User: The target is BppU N-terminal domain-containing protein.

Target sequence: MANYEDIVIKQGTDVAIELELINADGSKKDLTNHSVSAMMKRRYQDSANDPMTQAFNSVVVTPPTDGIVTLSLTNTQTDALTTRGRYLYDVELSYTDSAGNSIISRVVEGQIEVSPSVTK

Starting minibinder: QRLSYIFRIRLLPTERDGDDEPLPRWELTGIVLGRSKSISLSPDVPESAIAAARRELRRFMDEVVRAHQ

Modelled complex:
Amino acid sequence: MANYEDIVIKQGTDVAIELELINADGSKKDLTNHSVSAMMKRRYQDSANDPMTQAFNSVVVTPPTDGIVTLSLTNTQTDALTTRGRYLYDVELSYTDSAGNSIISRVVEGQIEVSPSVTK
Amino acid sequence: QRLSYIFRIRLLPTERDGDDEPLPRWELTGIVLGRSKSISLSPDVPESAIAAARRELRRFMDEVVRAHQ
């Protein structure tokens, strides 16, 4: 079950989402050989080519043994989200096991509200 | 006019063996202009309480930005 988290993005600002993955015993999740993908869309069925569909700039933070993932959008990318309101998003980790199987985990999902900047 | 918002999500999965153990927990921290606030969340908390906590975090971040002006 993926954790559900709602986030607010202010148009025209830089935004970062930092995920810290911690095992039940309090140790940091080892993200060695993991990759991360995250995307936001107006509607579930929208294609990656839709103008309001936006992939996050996503990375596993070095060192990967720290269990940290960063997702980001630049102020230019948030400016381009001209349709205000709520978007769907999710974050997926992928890892290839020793048998060559692709393991994909959705670690976070939710909604993003895009609103105008309060600073003018 | 550059303003950076940082959201930190700390995922704390809880191991279960079928008893009445807690569901996974997470902490959401909002960070803006060097100020931060954290809220603790869990799926066994009523949705209305989760929504209220998120509103409090959003209100905090908006006030930090407003007070900076």

All structures and binding outcomes here are computed, not measured.

Does the binder attach better after swapping its tyrosine 5 to phenylalanine, leucine 12 to proline and tryptophan 26 to phenylalanine?

Reply: No, it is predicted to attach far less well. In the parent, first-strand Tyr5 rests against target Lys10 and Thr13, Leu12 grazes target Ile22, and second-strand Trp26 hydrogen-bonds to target Glu5. Phenylalanine cannot donate that bond, but the variant has no reliable pose to show which swap matters.

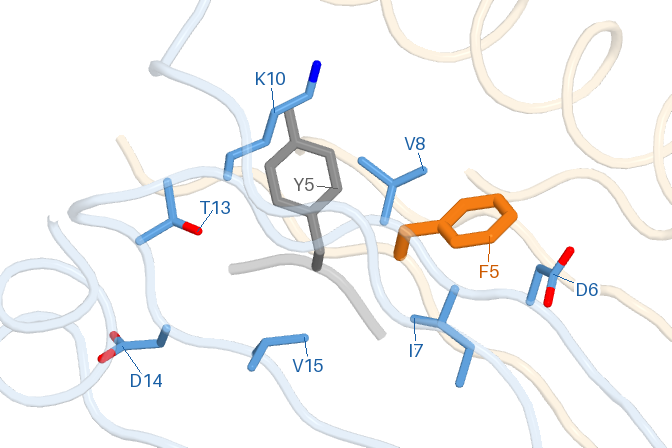
Tyrosine 5 to phenylalanine, overlaid on the parent's pose, with the old side chain gray, the new orange, and target residues including Lys10 and Thr13 blue. Here and below, any dashes link polar atoms that lie close in one sampled model; the text goes by what most predictions agree on, which may be fewer bonds.

User: Is binding improved by isoleucine 9 to leucine, leucine 12 to phenylalanine and arginine 54 to leucine?

Reply: No, predicted binding declines sharply. The parent's first-strand Ile9 fits against target Glu5 and Leu19, while its helical Arg54 forms salt bridges with target Glu5 and Asp6. Losing that charge may hurt, though the variant's placement is uncertain.

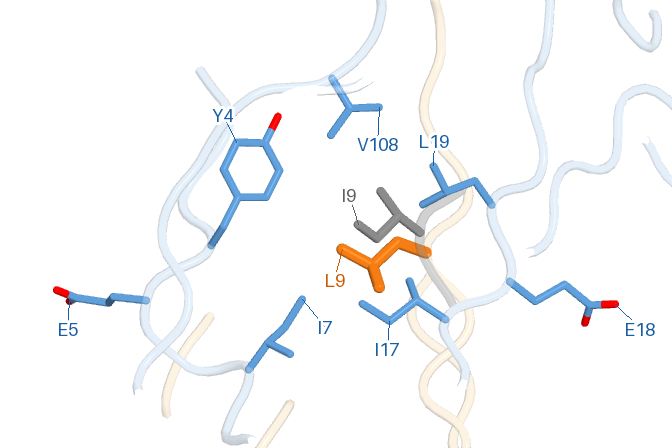
Isoleucine 9 to leucine, near target Glu5, Ile7 and Leu19.

User: Does a variant with leucine 3 to glutamate, isoleucine 9 to glutamine, leucine 11 to isoleucine and arginine 58 to lysine outperform the parent?

Reply: No, it is predicted to underperform badly. The parent's Leu3 meets target Thr13, Leu11 meets target Asn3 and Leu21, and Arg58 reaches target Val8 and Glu113. The new contacts are unresolved, but polar glutamine may suit target Leu19 poorly.

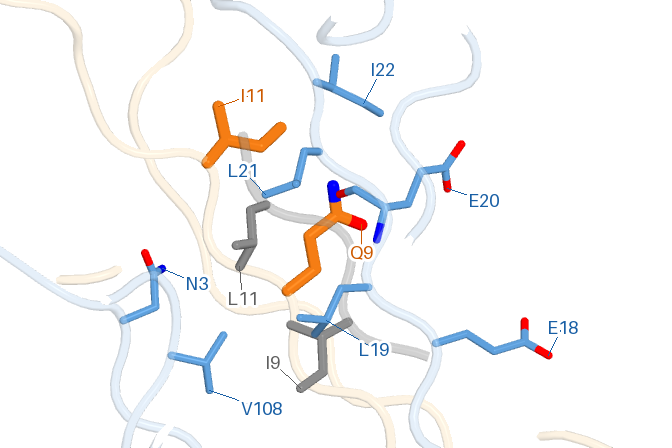
Isoleucine 9 to glutamine and leucine 11 to isoleucine, overlaid on the parent's pose near target Leu19 and Leu21.

User: Imagine isoleucine 6 to threonine, leucine 12 to valine, arginine 54 to leucine and histidine 68 to asparagine. How would affinity compare?

Reply: Expected affinity is much lower. No dependable pose emerges. Binder His68 has no stable contact to lose, so likelier costs are Arg54's salt bridges and Ile6's packing against target Ala16 and Glu18.

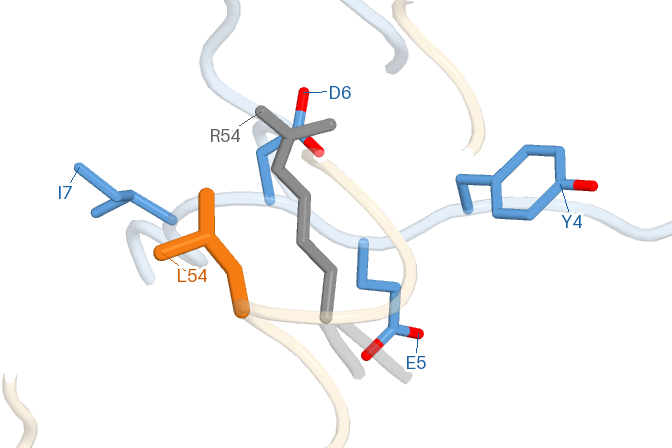
Arginine 54 to leucine, near target Glu5 and Asp6.

User: Summarise the binding consequence of proline 13 to leucine and leucine 33 to arginine.

Reply: Greatly reduced binding is predicted. Both sit in binder loops, where Pro13 touches target Ile22 and Leu33 has no lasting target partner. The variant cannot be placed reliably, and the contacts leave the drop unexplained.

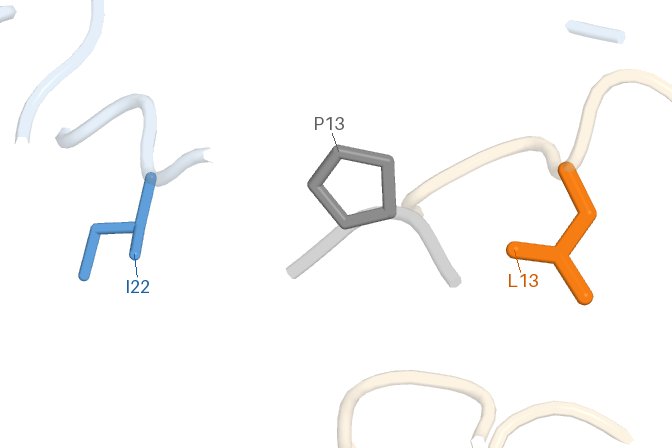
Proline 13 to leucine, overlaid on the parent's pose beside target Ile22.

User: Do glutamate 15 to glutamine, tryptophan 26 to tyrosine, arginine 54 to phenylalanine and arginine 58 to lysine bring stronger binding?

Reply: No, modelled binding weakens greatly. The parent's loop residue Glu15 only skims target Ala24, but its Trp26 and Arg54 both engage target Glu5. Changing both may leave that acid poorly paired, although no clear pose confirms this.

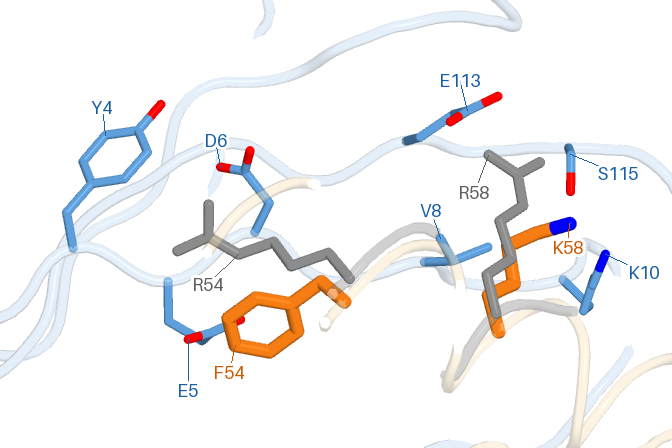
Arginine 54 to phenylalanine and arginine 58 to lysine, overlaid on the parent's pose near target Glu5, Asp6 and Glu113.

User: Does it attach better after leucine 3 to glutamine, isoleucine 6 to phenylalanine and arginine 54 to lysine?

Reply: No, predicted attachment is far poorer, with no settled pose. Lysine keeps the charge but lacks arginine's branched hydrogen-bonding group. The other swaps could equally disturb packing against target Thr13, Ala16 and Glu18.

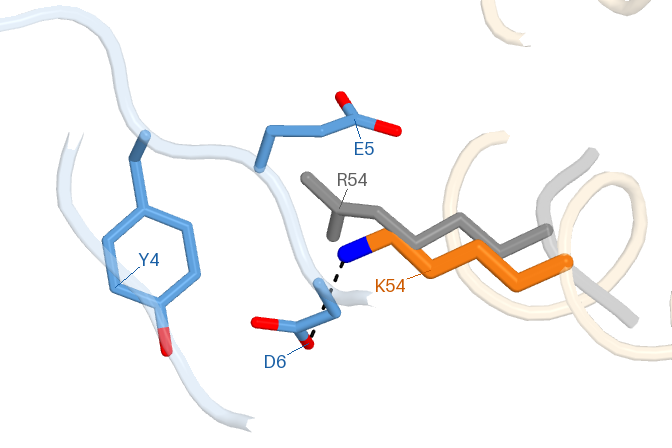
Arginine 54 to lysine, near target Tyr4, Glu5 and Asp6.

User: Does binding improve with glutamine 1 to alanine, tyrosine 5 to tryptophan and arginine 10 to asparagine?

Reply: No, computed binding declines steeply. Binder Gln1 hardly reaches the target, whereas Arg10 pairs with target Glu20, a salt bridge asparagine cannot make. Tryptophan might also crowd target Lys10 and Thr13, but its position is uncertain.

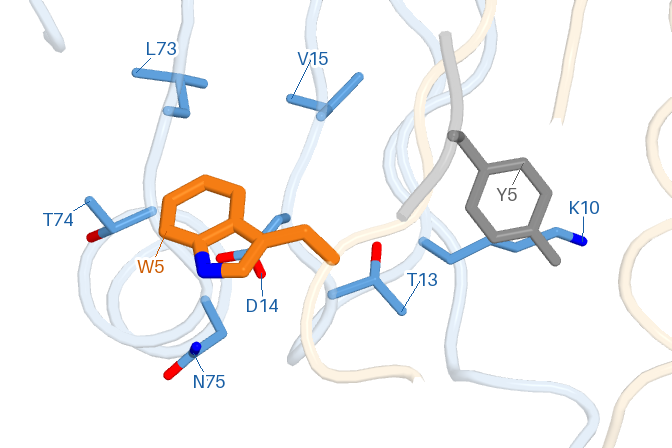
Tyrosine 5 to tryptophan, overlaid on the parent's pose near target Lys10 and Thr13.

User: Does combining phenylalanine 7 to tryptophan, leucine 12 to tyrosine and isoleucine 50 to arginine outperform the parent?

Reply: Yes, it is predicted to outperform, and becomes the parent. On the binder's first strand, Phe7 lies against target Ile7 and Val15; Trp7 instead hydrogen-bonds to target Val8's backbone, presumably through its ring NH. Binder Tyr12 packs against target Ile22 and makes a backbone hydrogen bond to target Asn3, while helical Arg50 only brushes target Glu5. The added bonds plausibly help, though no swap is tested alone.

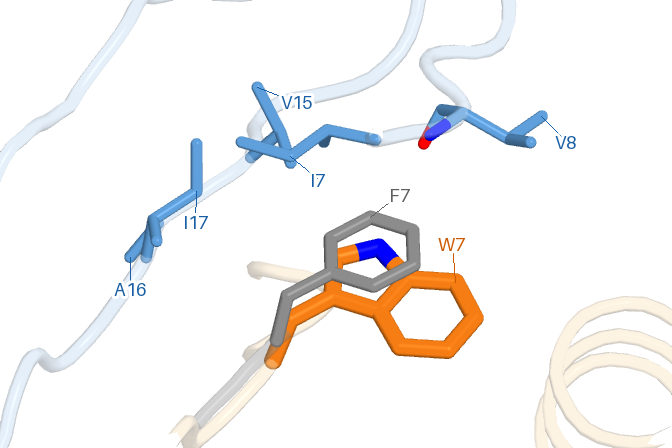
Phenylalanine 7 to tryptophan, near target Ile7, Val8 and Val15.

User: Imagine this parent with isoleucine 6 to valine, proline 13 to leucine, arginine 16 to proline and arginine 58 to valine. How does affinity compare?

Reply: Predicted affinity is higher, and all four swaps carry forward. Binder Pro13 sits against target Asn23 and Ala24; Leu13 reaches target Leu21, Lys29 and Val107 and pairs backbones with target Ile22. Leucine has the backbone NH that proline lacks, which may extend the pairing. The same swap fares badly alongside leucine 33 to arginine, so context matters. Binder Val58 sits more firmly on target Val8 than arginine does, Val6 keeps its predecessor's contacts, and Pro16 has no steady partner.

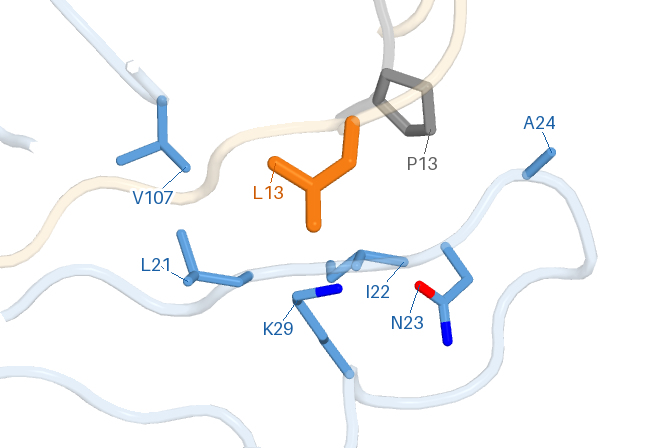
Proline 13 to leucine, near target Leu21, Ile22, Lys29 and Val107.

User: Summarise the effect of arginine 2 to glutamine and tyrosine 12 to aspartate.

Reply: Predicted binding is greatly reduced. Binder position 2 trades a salt bridge with target Asp14 for a hydrogen bond to target Asn75. Binder Asp12 keeps the backbone bond to target Asn3 but no longer covers target Ile22. Either the lost charge pair or an acid beside that nonpolar residue could be responsible.

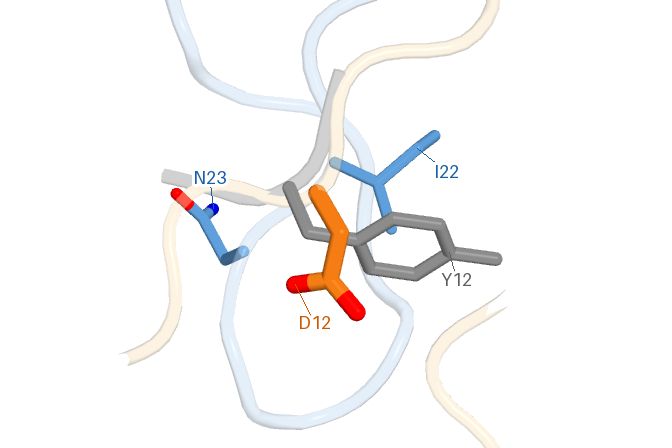
Tyrosine 12 to aspartate, near target Ile22 and Asn23.

User: Do tyrosine 5 to phenylalanine, isoleucine 9 to lysine and arginine 54 to tyrosine strengthen binding?

Reply: No, modelled binding weakens severely, leaving no trustworthy pose. The parent's Ile9 nestles against target Ile7 and Leu19, probably a poor home for lysine's charge. Its Tyr5 and Arg54 contacts may suffer too.

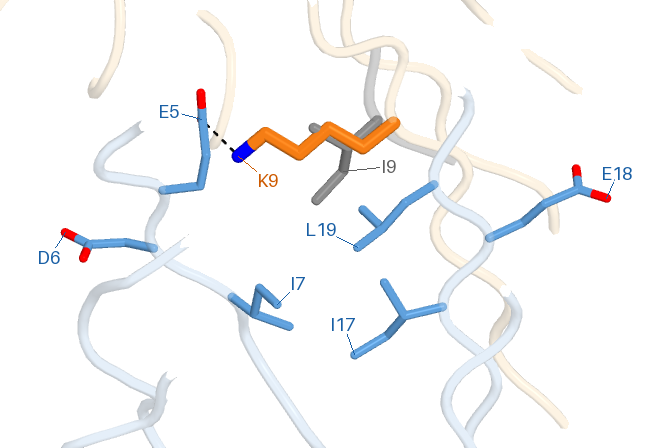
Isoleucine 9 to lysine, near target Glu5, Ile7 and Leu19.

User: Is attachment better after arginine 2 to histidine, arginine 54 to asparagine and aspartate 62 to glutamate?

Reply: No, it is predicted to be far worse. The binder's helical Glu62 preserves the salt bridge to target Lys10, but His2 leaves target Asp14 for Asn75. Binder Asn54 bonds to target Asp6's backbone in place of arginine's packing against target Asp6 and Val8. Removing two positive charges near acids is a plausible cause.

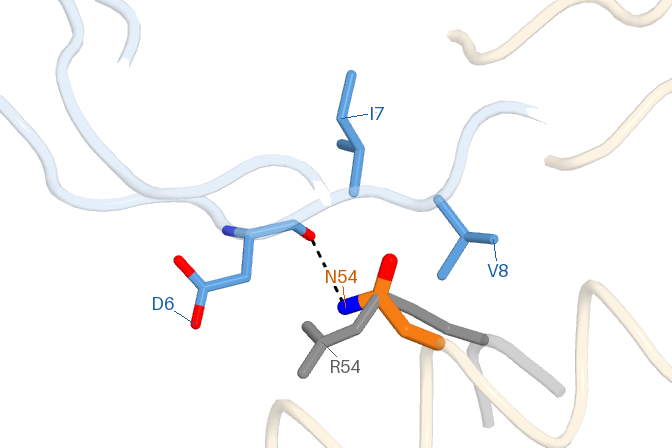
Arginine 54 to asparagine, near target Asp6 and Val8.

User: Is binding improved with serine 4 to aspartate, leucine 11 to alanine, tyrosine 12 to histidine and aspartate 62 to threonine?

Reply: No, expected binding falls a long way. Without a credible pose, the reasons are inferred: alanine is too short to replace binder Leu11 against target Leu19, Leu21 and Val108, binder Asp4 may repel target Asp14, and threonine forfeits the salt bridge to target Lys10.

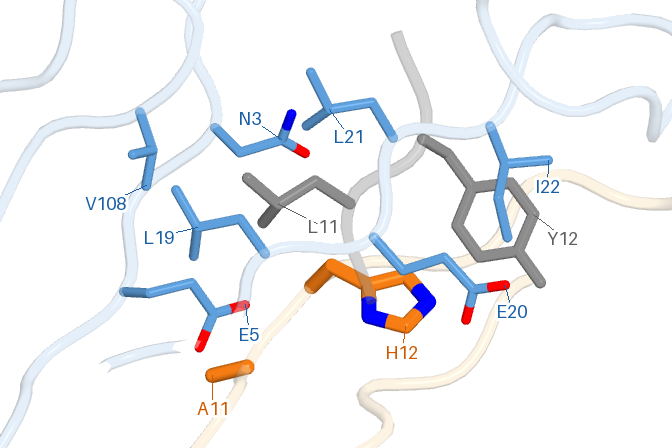
Leucine 11 to alanine and tyrosine 12 to histidine, overlaid on the parent's pose near target Leu21, Ile22 and Val108.

User: Does a variant with arginine 8 to asparagine, isoleucine 9 to threonine and valine 58 to alanine outperform the parent?

Reply: No, it underperforms heavily in the prediction. Asparagine cannot keep binder Arg8's salt bridge to target Glu18, and the other swaps offer less nonpolar surface to target Ile7, Leu19 and Val8. All could contribute, but the new arrangement is unclear.

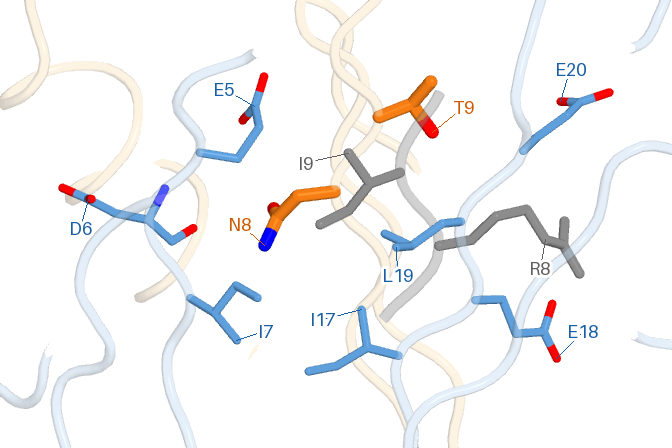
Isoleucine 9 to threonine and arginine 8 to asparagine, near target Ile7, Glu18 and Leu19.

User: Imagine only tyrosine 12 to proline and threonine 14 to aspartate. How would affinity compare?

Reply: Computed affinity is higher, making this the parent. Binder Pro12 retains the backbone bond to target Asn3 but gives up packing against target Ile22. In the binder's loop, Thr14 rests on target Ala24, whereas Asp14 just grazes target Met1 and Asn3. These contacts do not explain the gain, though binder Leu3 regains backbone pairing with target Asp14. Proline may steady the strand's end, but it also appears in the poor first variant, so any benefit depends on context.

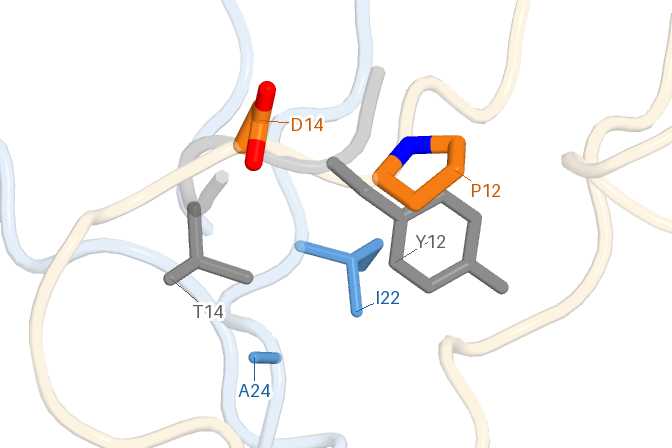
Tyrosine 12 to proline and threonine 14 to aspartate, near target Ile22 and Ala24.

User: Do glutamate 15 to proline and histidine 68 to asparagine bring stronger binding?

Reply: No, predicted binding roughly matches the parent, which stays. Binder Pro15 adds a contact with target Ala24 to little apparent effect, and position 68 has no stable target contact either way.

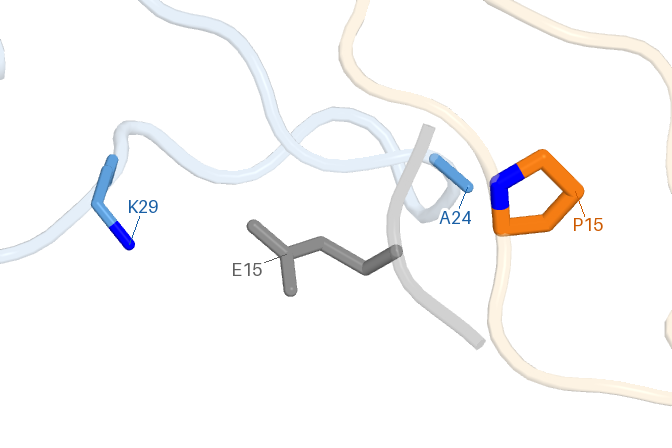
Glutamate 15 to proline, near target Ala24 and Lys29.

User: Which design is best overall?

Reply: The current parent, predicted to bind far better than the start, with a confidently modelled interface. It carries Val6, Trp7, Pro12, Leu13, Asp14, Pro16, Arg50 and Val58.

Final sequence: QRLSYVWRIRLPLDEPDGDDEPLPRWELTGIVLGRSKSISLSPDVPESARAAARRELVRFMDEVVRAHQ

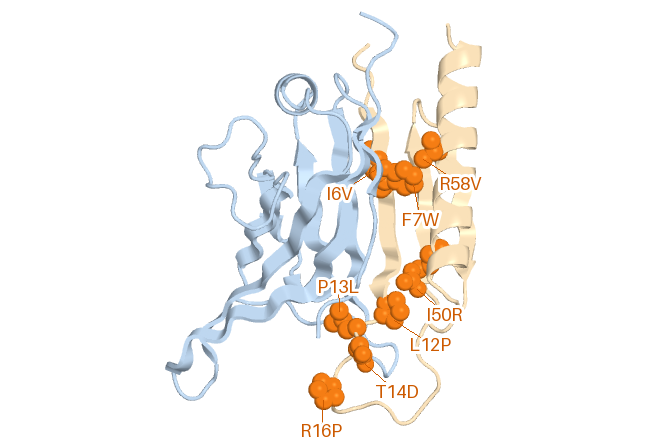
The final complex, with the target pale blue, the binder pale orange and side chains that differ from the start as orange spheres.

User: What does this target want from a binder?

Reply: The predictions favor backbone pairing between binder positions 3 to 13 and the target stretch from Asp14 to Ile22. Along it, they favor binder Tyr5 against target Lys10 and Thr13, Trp7 bonding to target Val8's backbone, and nonpolar Ile9, Leu11 and Leu13 covering target Leu19 and Leu21. Binder Val58 adds packing on target Val8, and Trp26 bonds to target Glu5.

They also favor complementary charges: binder Arg2, Arg8, Arg10 and Arg54 opposite target Asp14, Glu18, Glu20 and Asp6 respectively, and binder Asp62 opposite target Lys10.

Because swaps come in groups, individual roles remain inferences. Still, the predictions argue against replacing those arginines or Tyr5, making binder position 9 polar, or shrinking binder Leu11.